The target was a pyrroline-5-carboxylate reductase dimerisation domain-containing protein, possibly represented here by a single domain. Its site was a largely hydrophobic surface formed by the N-terminal strand, the following loop and several helices.

Target sequence: MVRVIPNAPSIVGEGYNPVACSGNIMPEAREDLISLLRVLGKCPEVREDTLEAYAMLTGMGPTYLWFQLVEMMRLAETFGLGGDEAAEATYRMVAGAAKTLRESGLLSEDVIDLIPVKPLSDDEETIREIYRSRLSPLYRKLKG

The starting binder was a nanobody (VHH): EVQLVESGGGLVQAGGSLRLSCVASGIDIGFFMMAWYRQPPGNERDWVATIAFVIPEYADSVKGRFTVSRDNAKNTLYLQMNSLEPEDTATYYCWDAFYGIWGQGTLVTVSS

Predicted structure:
């Protein structure tokens, strides 16, 4: 059996598409599938028992972010940026924010507070609770 | 339980068209990457087409003649087959990447 968690960034060649192979997979069928998947982006081989976690994180994760990013871009336009300027700045801001968590060497909790002015600080716990209350039950349902 | 059911196969003359459907049931996630395969009589199962989100890919033998598409509201994968040739005769199967499951197949016979 071959299972894949594709994600929508594959549309632009930036996919992260975990693949698990188990049981009675024919070698030829596996090679054909893996060759096809490489067009989509990265296809790391992972344990099958982690696929549901990847489904929550990389499979559906873009949908947690896109509506927020679109809103930020719309607001930036009302603040005086052109559409192309807003799209580029948003991309660089998100990529940089993620890279800071991965590469700064700082603890995640320190990165969260790195900038002392946080306009959404009063809303952080509410937003985290939305994630937990929606995603944990769905994960448990997928694990069965 | 997650299941895939193909339909739309049948007998068609060379040059004709058919549209295959694959209805997915019991799916919470996993309709993002699906594919069509076919098994000609007495042969192994061959890849035909894949759709990953909105990105289709095709085997060289069917490019320009077959179109894969998906209706997410109906959990249905389609294969539009045009300019059919006798070599397209096969049992056609759909496959879902997330669950790693196959349908039971639908037979397409193309007569000359």
């Amino acid at each position: 059996m071959v299972r894949v968690i594709p994600n929508a960034p594959s549309i632009v060649g930036e996919g992260y598409n975990p693949v698990a192979c188990s049981g009675n997979i024919m070698p030829e069928a596996r090679e054909d599938l893996i060759s096809l998947l490489r067009v989509l982006g990265k296809c790391p081989e992972v344990r099958e028992d982690t696929l549901e976690a990847y489904a929550m994180l990389t499979g559906m994760g873009p949908t947690y972010l896109w509506f927020q990013l679109v809103e930020m871009m719309r607001l930036a336009e009302t603040f005086g940026l052109g559409g192309d300027e807003a799209a580029e700045a948003t991309y660089r801001m998100v990529a940089g924010a993620a890279k800071t968590l991965r590469e700064s060497g700082l603890l995640s909790e320190d990165v969260i507070d790195l900038i002392p002015v946080k306009p959404l600080s009063d809303d952080e716990e509410t937003i985290r609770e939305i994630y937990r209350s929606r995603l944990s039950p769905l994960y448990r349902k997928l694990k069965g | 339980e997650v299941q895939l059911v193909e339909s739309g196969g049948g007998l068609v003359q060379a040059g004709g068209s058919l549209r295959l459907s694959c209805v997915a049931s019991g799916i919470d996630i996993g309709f993002f990457m699906m594919a069509w395969y076919r098994q000609p009589p007495g042969n192994e199962r061959d890849w035909v087409a894949t759709i990953a989100f909105v990105i289709p890919e095709y085997a060289d033998s069917v490019k320009g003649r077959f179109t894969v598409s998906r209706d997410n509201a109906k959990n249905t994968l389609y294969l539009q087959m045009n300019s059919l040739e006798p070599e397209d005769t096969a049992t056609y199967y759909c496959w879902d990447a997330f669950y790693g499951i196959w349908g039971q197949g639908t037979l397409v016979t193309v007569s000359s």

Residues are numbered sequentially along each chain, not by an antibody scheme. Every structure and binding outcome described here was computed rather than measured. Each step was compared with the reference, the best design up to that point.

The first step, F98D, replaced a CDR3 ring that packed on target Ile5 and Ala55, at a position whose backbone hydrogen-bonded to target Arg3. Predicted affinity was far lower, and the mutation was discarded. No reliable pose emerged; a carboxylate was probably costly to bury among nonpolar groups.

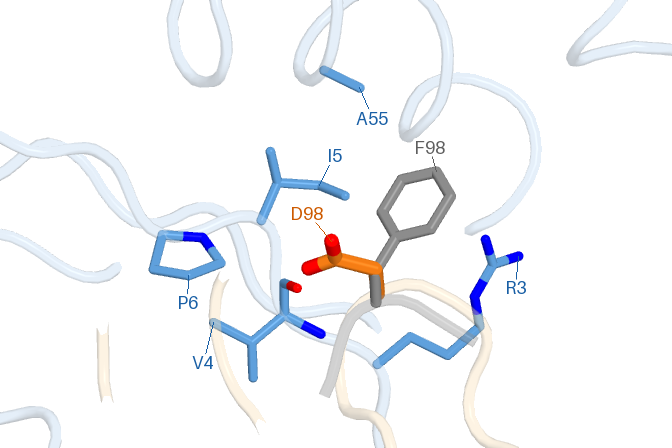
F98D near target Arg3, Ile5 and Ala55, with the old side chain gray, the new one orange and target residues blue. Dashes in these pictures mark polar contacts in a single prediction; the discussion ignores those that don't recur across predictions.

F53Q altered a CDR2 residue lying against target Pro6, Asn7, Ala8 and Ile11. The modelled interaction got weaker, so Phe53 stayed. The complex could not be placed confidently, but a flexible amide plausibly covered this patch less well than a ring.

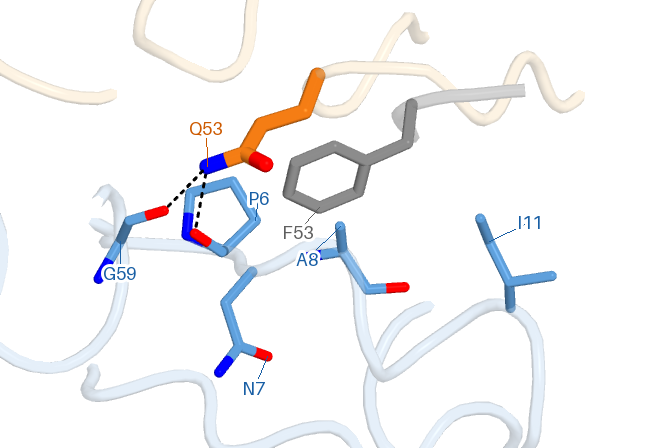
F53Q beside target Pro6, Asn7, Ala8 and Ile11.

Next, V54I, at a CDR2 contact with target Ile11, was combined with F98D at the Ile5 and Ala55 patch. The pair was expected to reduce affinity greatly and was dropped. The pose was uncertain, and since F98D alone had done similar harm, little could be learned about Ile54.

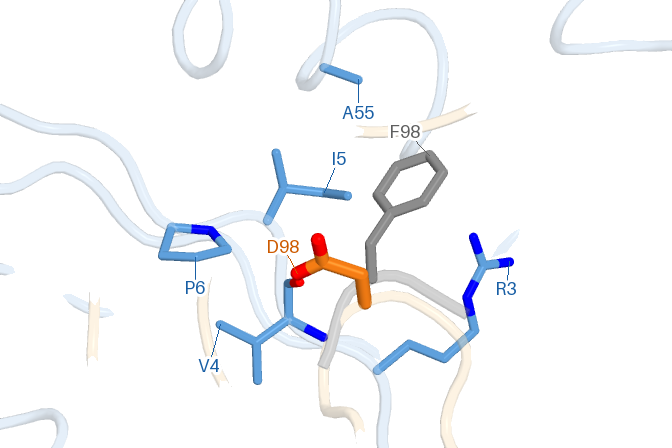
F98D with target Arg3, Ile5 and Ala55.

T50Q and I55F changed CDR2 residues resting on target Leu36 and Ile11, respectively. Predicted affinity fell, and neither was kept. Both side chains grew, so crowding was possible, although there was no dependable pose to show it.

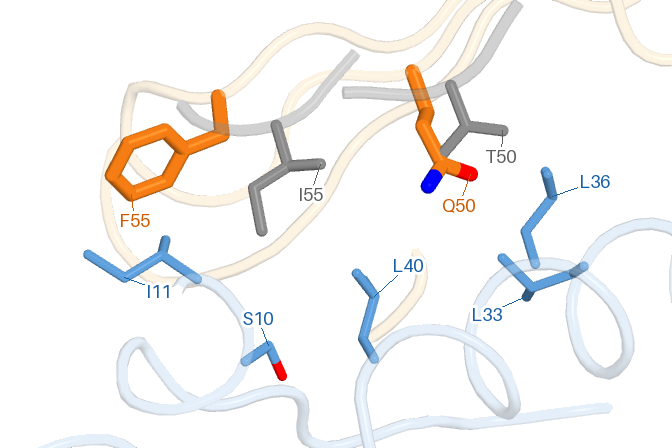
T50Q and I55F among target Ile11, Leu33, Leu36 and Leu40.

T50V and I55V revisited the same contacts with target Leu36 and Ile11. The modelled interaction was about as strong as before, and the reference stood. Both valines retained those contacts, though binder Ile29 lost target Met60. Compact branched side chains apparently sufficed, and the threonine hydroxyl seemed dispensable.

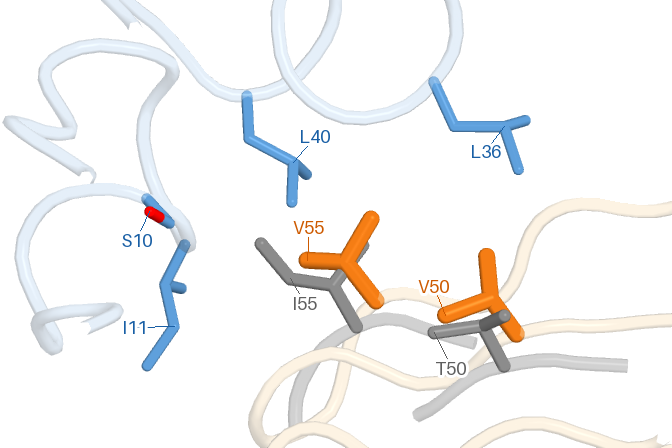
T50V and I55V near target Ile11 and Leu36.

A52M lengthened a CDR2 side chain that only grazed target Leu40. This mutation was expected to enhance affinity and entered the reference. Met52 reached target Pro6, Ser10, Asn17, Leu37 and Leu40, while binder Met33 gained target Val4. The flexible, nonpolar chain probably filled space that alanine had left empty.

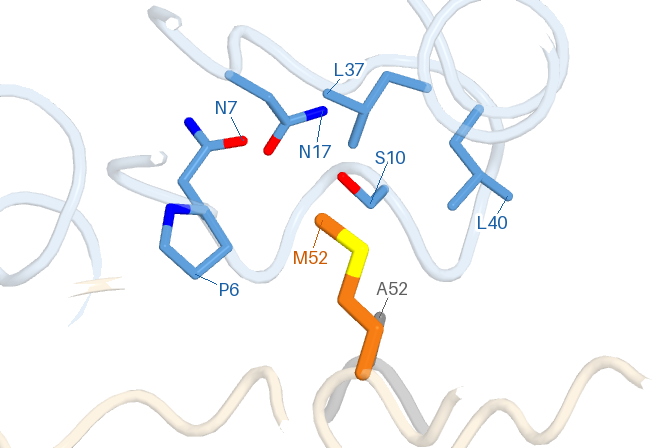
A52M surrounded by target Pro6, Ser10, Asn17, Leu37 and Leu40.

T50E and I55Q put polar groups where the binder met target Leu36 and Ile11. Predicted affinity was lower, and the pair was set aside. Gln55 still lay on Ile11, but Glu50 scarcely reached Leu36 and binder Met52 lost target Leu37. These aliphatic partners presumably offered little compensation for stripping water from polar groups.

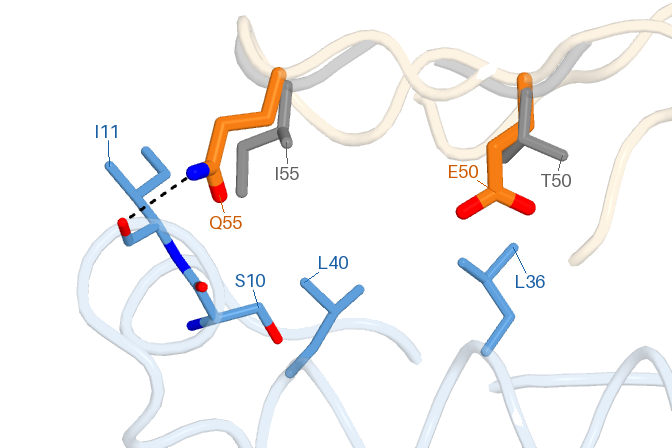
T50E and I55Q facing target Ile11 and Leu36.

I29V shortened a CDR1 contact with target Leu142, while I55Y replaced the isoleucine on target Ile11. The modelled interaction weakened, leaving the reference unchanged. Val29 had no steady partner, Tyr55 packed on target Leu40 instead, and binder Val54 lost Ile11. Either the shorter reach or the bulky ring could have been responsible.

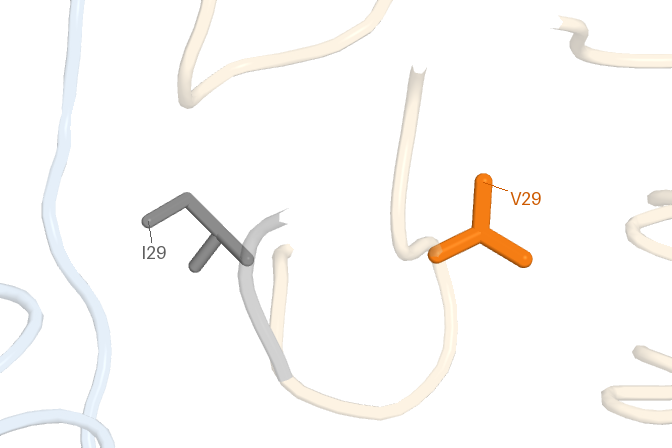
I29V, with the old binder laid onto the new pose and no target residue close enough to draw.

T50N changed the binder's contact with target Leu36, and G100A added a methyl group where CDR3 brushed target Met1, Val2 and Arg3. Together they were expected to reduce affinity sharply, and both were rejected. With no trustworthy pose, a misplaced amide could not be distinguished from the loss of glycine's backbone freedom.

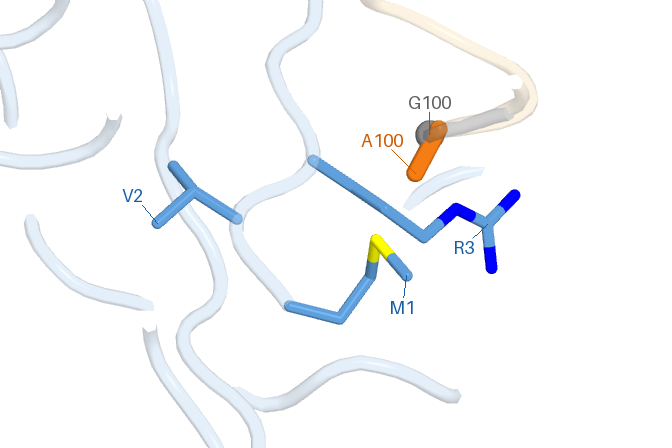
G100A next to target Met1, Val2 and Arg3.

I29M altered the residue on target Leu142, and F98T removed the ring on target Ile5 and Ala55. Predicted affinity dropped, so neither was retained. Met29 still met Leu142, and Thr98 kept the backbone hydrogen bond to target Arg3 but lost the packing. As with aspartate, the missing ring was the likely cause.

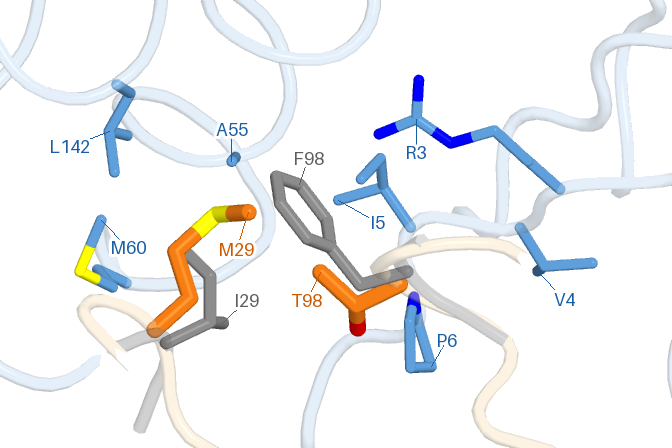
F98T and I29M with target Arg3, Ile5, Ala55 and Leu142.

F31P removed a CDR1 ring touching target Pro6, Ala55, Gly59 and Met60, while Y99F trimmed a CDR3 residue on the fringe of target Met1 and Arg3. Predicted affinity was essentially unchanged, and the reference remained. Pro31 made no steady contact and Phe99 stayed peripheral, suggesting that Phe31 contributed less than its contacts implied.

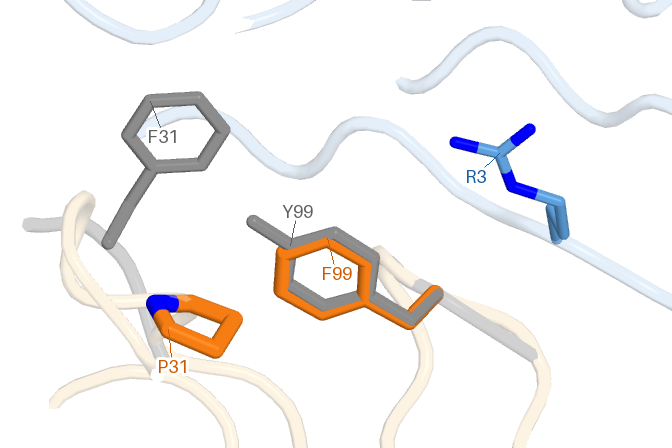
F31P and Y99F with target Arg3, the old binder laid onto the new pose.

A97S added a hydroxyl to a CDR3 residue that packed on target Val4 and shared a backbone hydrogen bond with it. The modelled interaction held level, and the mutation was not adopted. Ser97 preserved both contacts and added a hydrogen bond to the Val4 backbone, which perhaps only repaid the hydroxyl's lost hydration.

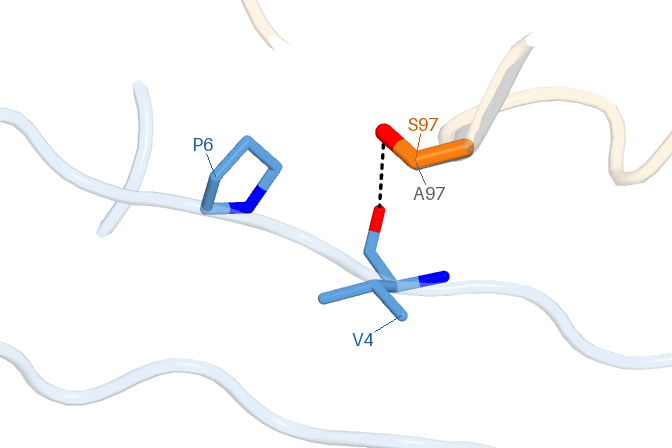
A97S beside target Val4 and Pro6.

F31L replaced the ring on target Pro6, Ala55, Gly59 and Met60, and E57S shortened a CDR2 residue on target Leu36. Predicted affinity was higher, and both joined the reference. Leu31 had no steady contact and Ser57 only skimmed Leu36; binder Phe98 gained target Leu142, while Met52 lost target Ser10. Removing a charge beside leucine may have helped, but the contacts did not clearly explain the gain.

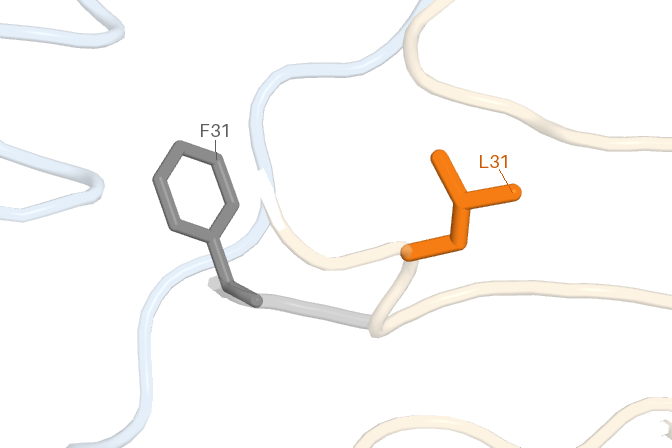
F31L, with the old binder laid onto the new pose and no target residue near enough to show.

S57F then enlarged the serine at the edge of target Leu36. It was expected to reduce affinity, and serine stayed. Phe57 packed on target Leu36 and Leu40, and CDR1 gained contacts, but binder Thr50, Met52 and Phe53 lost target Leu36, Asn17 and Ile11, respectively. The ring seemed to gain its place at its neighbours' expense.

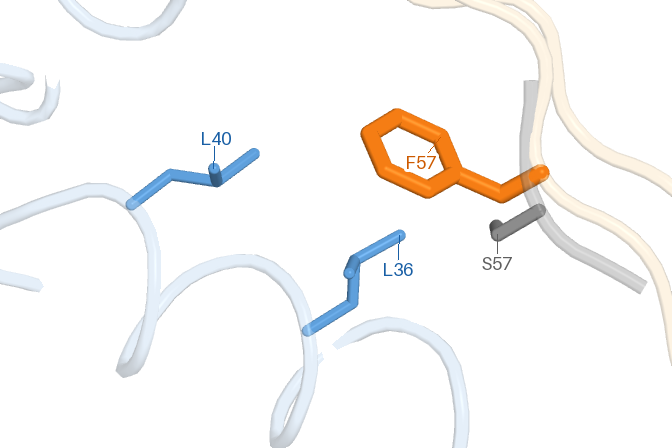
S57F against target Leu36 and Leu40.

V54I extended the binder residue on target Ile11, alongside P56T at a CDR2 position with no steady contact. The modelled interaction got stronger, and this design became the reference. Ile54 stayed on Ile11, Thr56 had no stable partner, and Met52 lost target Asn17. Fuller packing or a more relaxed loop might have helped, but neither mutation was tested alone.

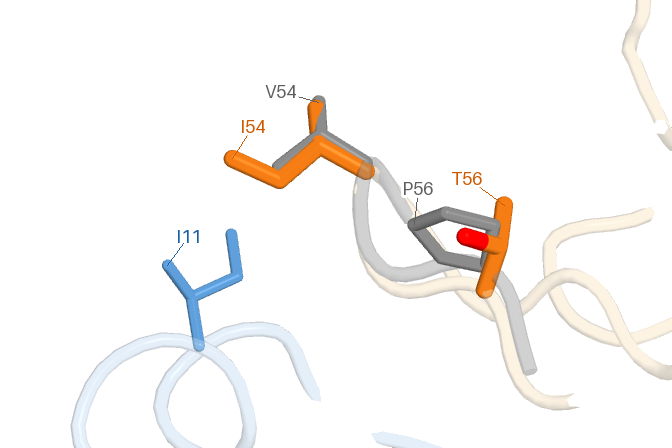
V54I and P56T near target Ile11.

F53I and W95V removed two aromatic side chains, one on target Pro6, Asn7, Ala8 and Ile11, the other in CDR3 on target Leu33. Predicted affinity was much lower, and both were discarded. No convincing pose was found; the smaller residues probably left hydrophobic surface uncovered.

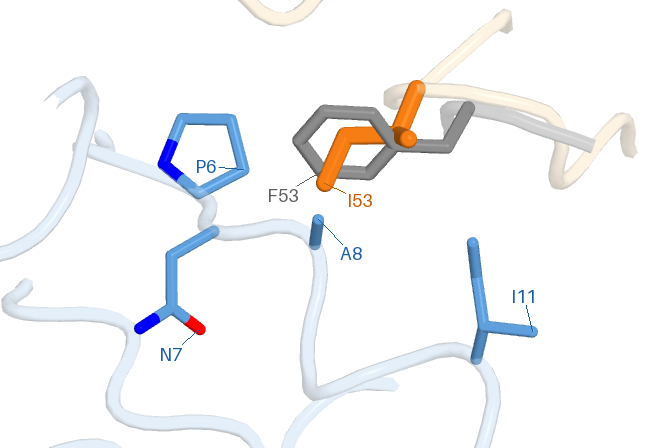
F53I with target Pro6, Asn7, Ala8 and Ile11.

I55W enlarged a residue now touching target Ser10, Ile11 and Leu40, and S57I replaced the serine, by then resting on target Leu36. The modelled interaction became far weaker, and the reference was kept. Trp55 retained its partners, but Ile57 hardly met Leu36. Despite new contacts elsewhere, binder Met33 lost target Val4, Pro6 and Leu37, suggesting that the added bulk shifted the nanobody.

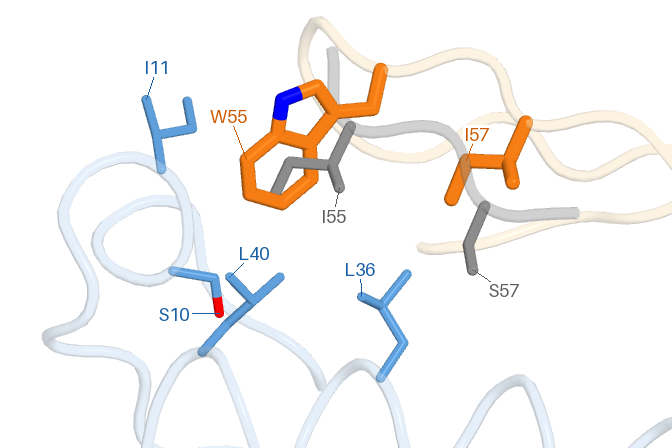
I55W and S57I among target Ser10, Ile11, Leu36 and Leu40.

M52I changed the residue on target Pro6, Leu37 and Leu40, together with Y99F at the margin of target Arg3. Predicted affinity was about the same, so the reference stood. Ile52 held Pro6 and Leu40 but not Leu37, Phe99 remained peripheral, and binder Trp102 gained target Met26. Another sizeable aliphatic residue could apparently substitute for methionine.

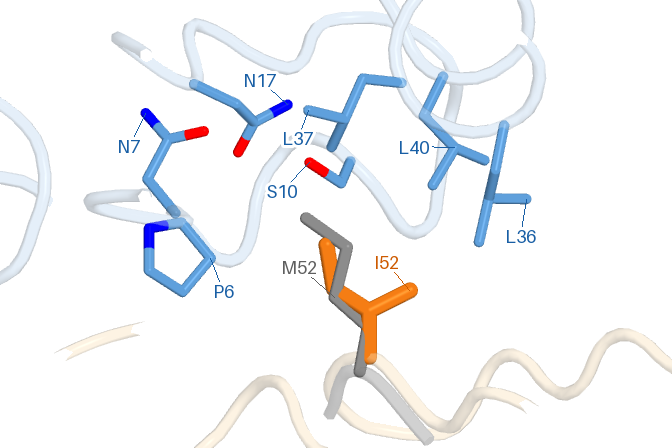
M52I near target Pro6, Leu37 and Leu40.

The best design carried F31L, A52M, V54I, P56T and E57S. Its predicted affinity was far higher than that of the starting nanobody, although its modelled interface was only moderately confident.

Final sequence: EVQLVESGGGLVQAGGSLRLSCVASGIDIGLFMMAWYRQPPGNERDWVATIMFIITSYADSVKGRFTVSRDNAKNTLYLQMNSLEPEDTATYYCWDAFYGIWGQGTLVTVSS

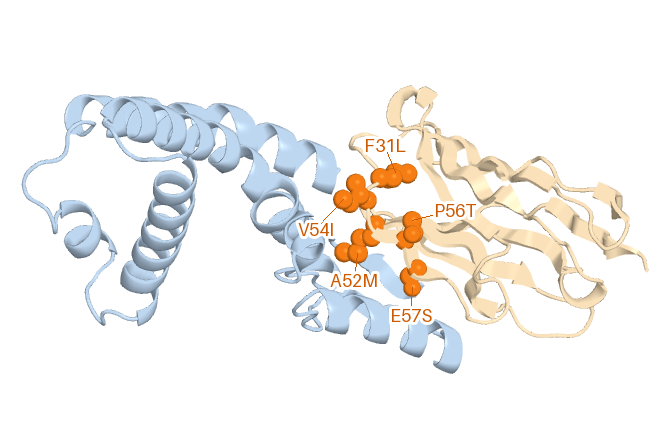
The whole final complex, with the target pale blue, the binder pale orange and side chains differing from the start as orange spheres.

For this target, the predictions favored well-fitted hydrophobic packing. They preferred phenylalanine at binder position 98, over target Ile5 and Ala55, and at 53, over the stretch from target Pro6 to Ile11. Position 52 suited methionine or isoleucine against target Pro6 and Leu40. Compact branched residues served at binder 50, on target Leu36, and at 54 and 55, on target Ile11, while serine suited 57.

The final model also retained CDR3 backbone hydrogen bonds to target Arg3 and Val4, packing by binder Met33 and Trp95, and a salt bridge from binder Asp28 to target Lys141, though their individual contributions were not isolated. The predictions disfavored small or polar replacements for Phe53 and Phe98 and a ring at 57. On the evidence of paired mutations only, they also argued against amides or acids at 50 and aromatic bulk at 55. Added contacts were a poor guide when they displaced existing packing.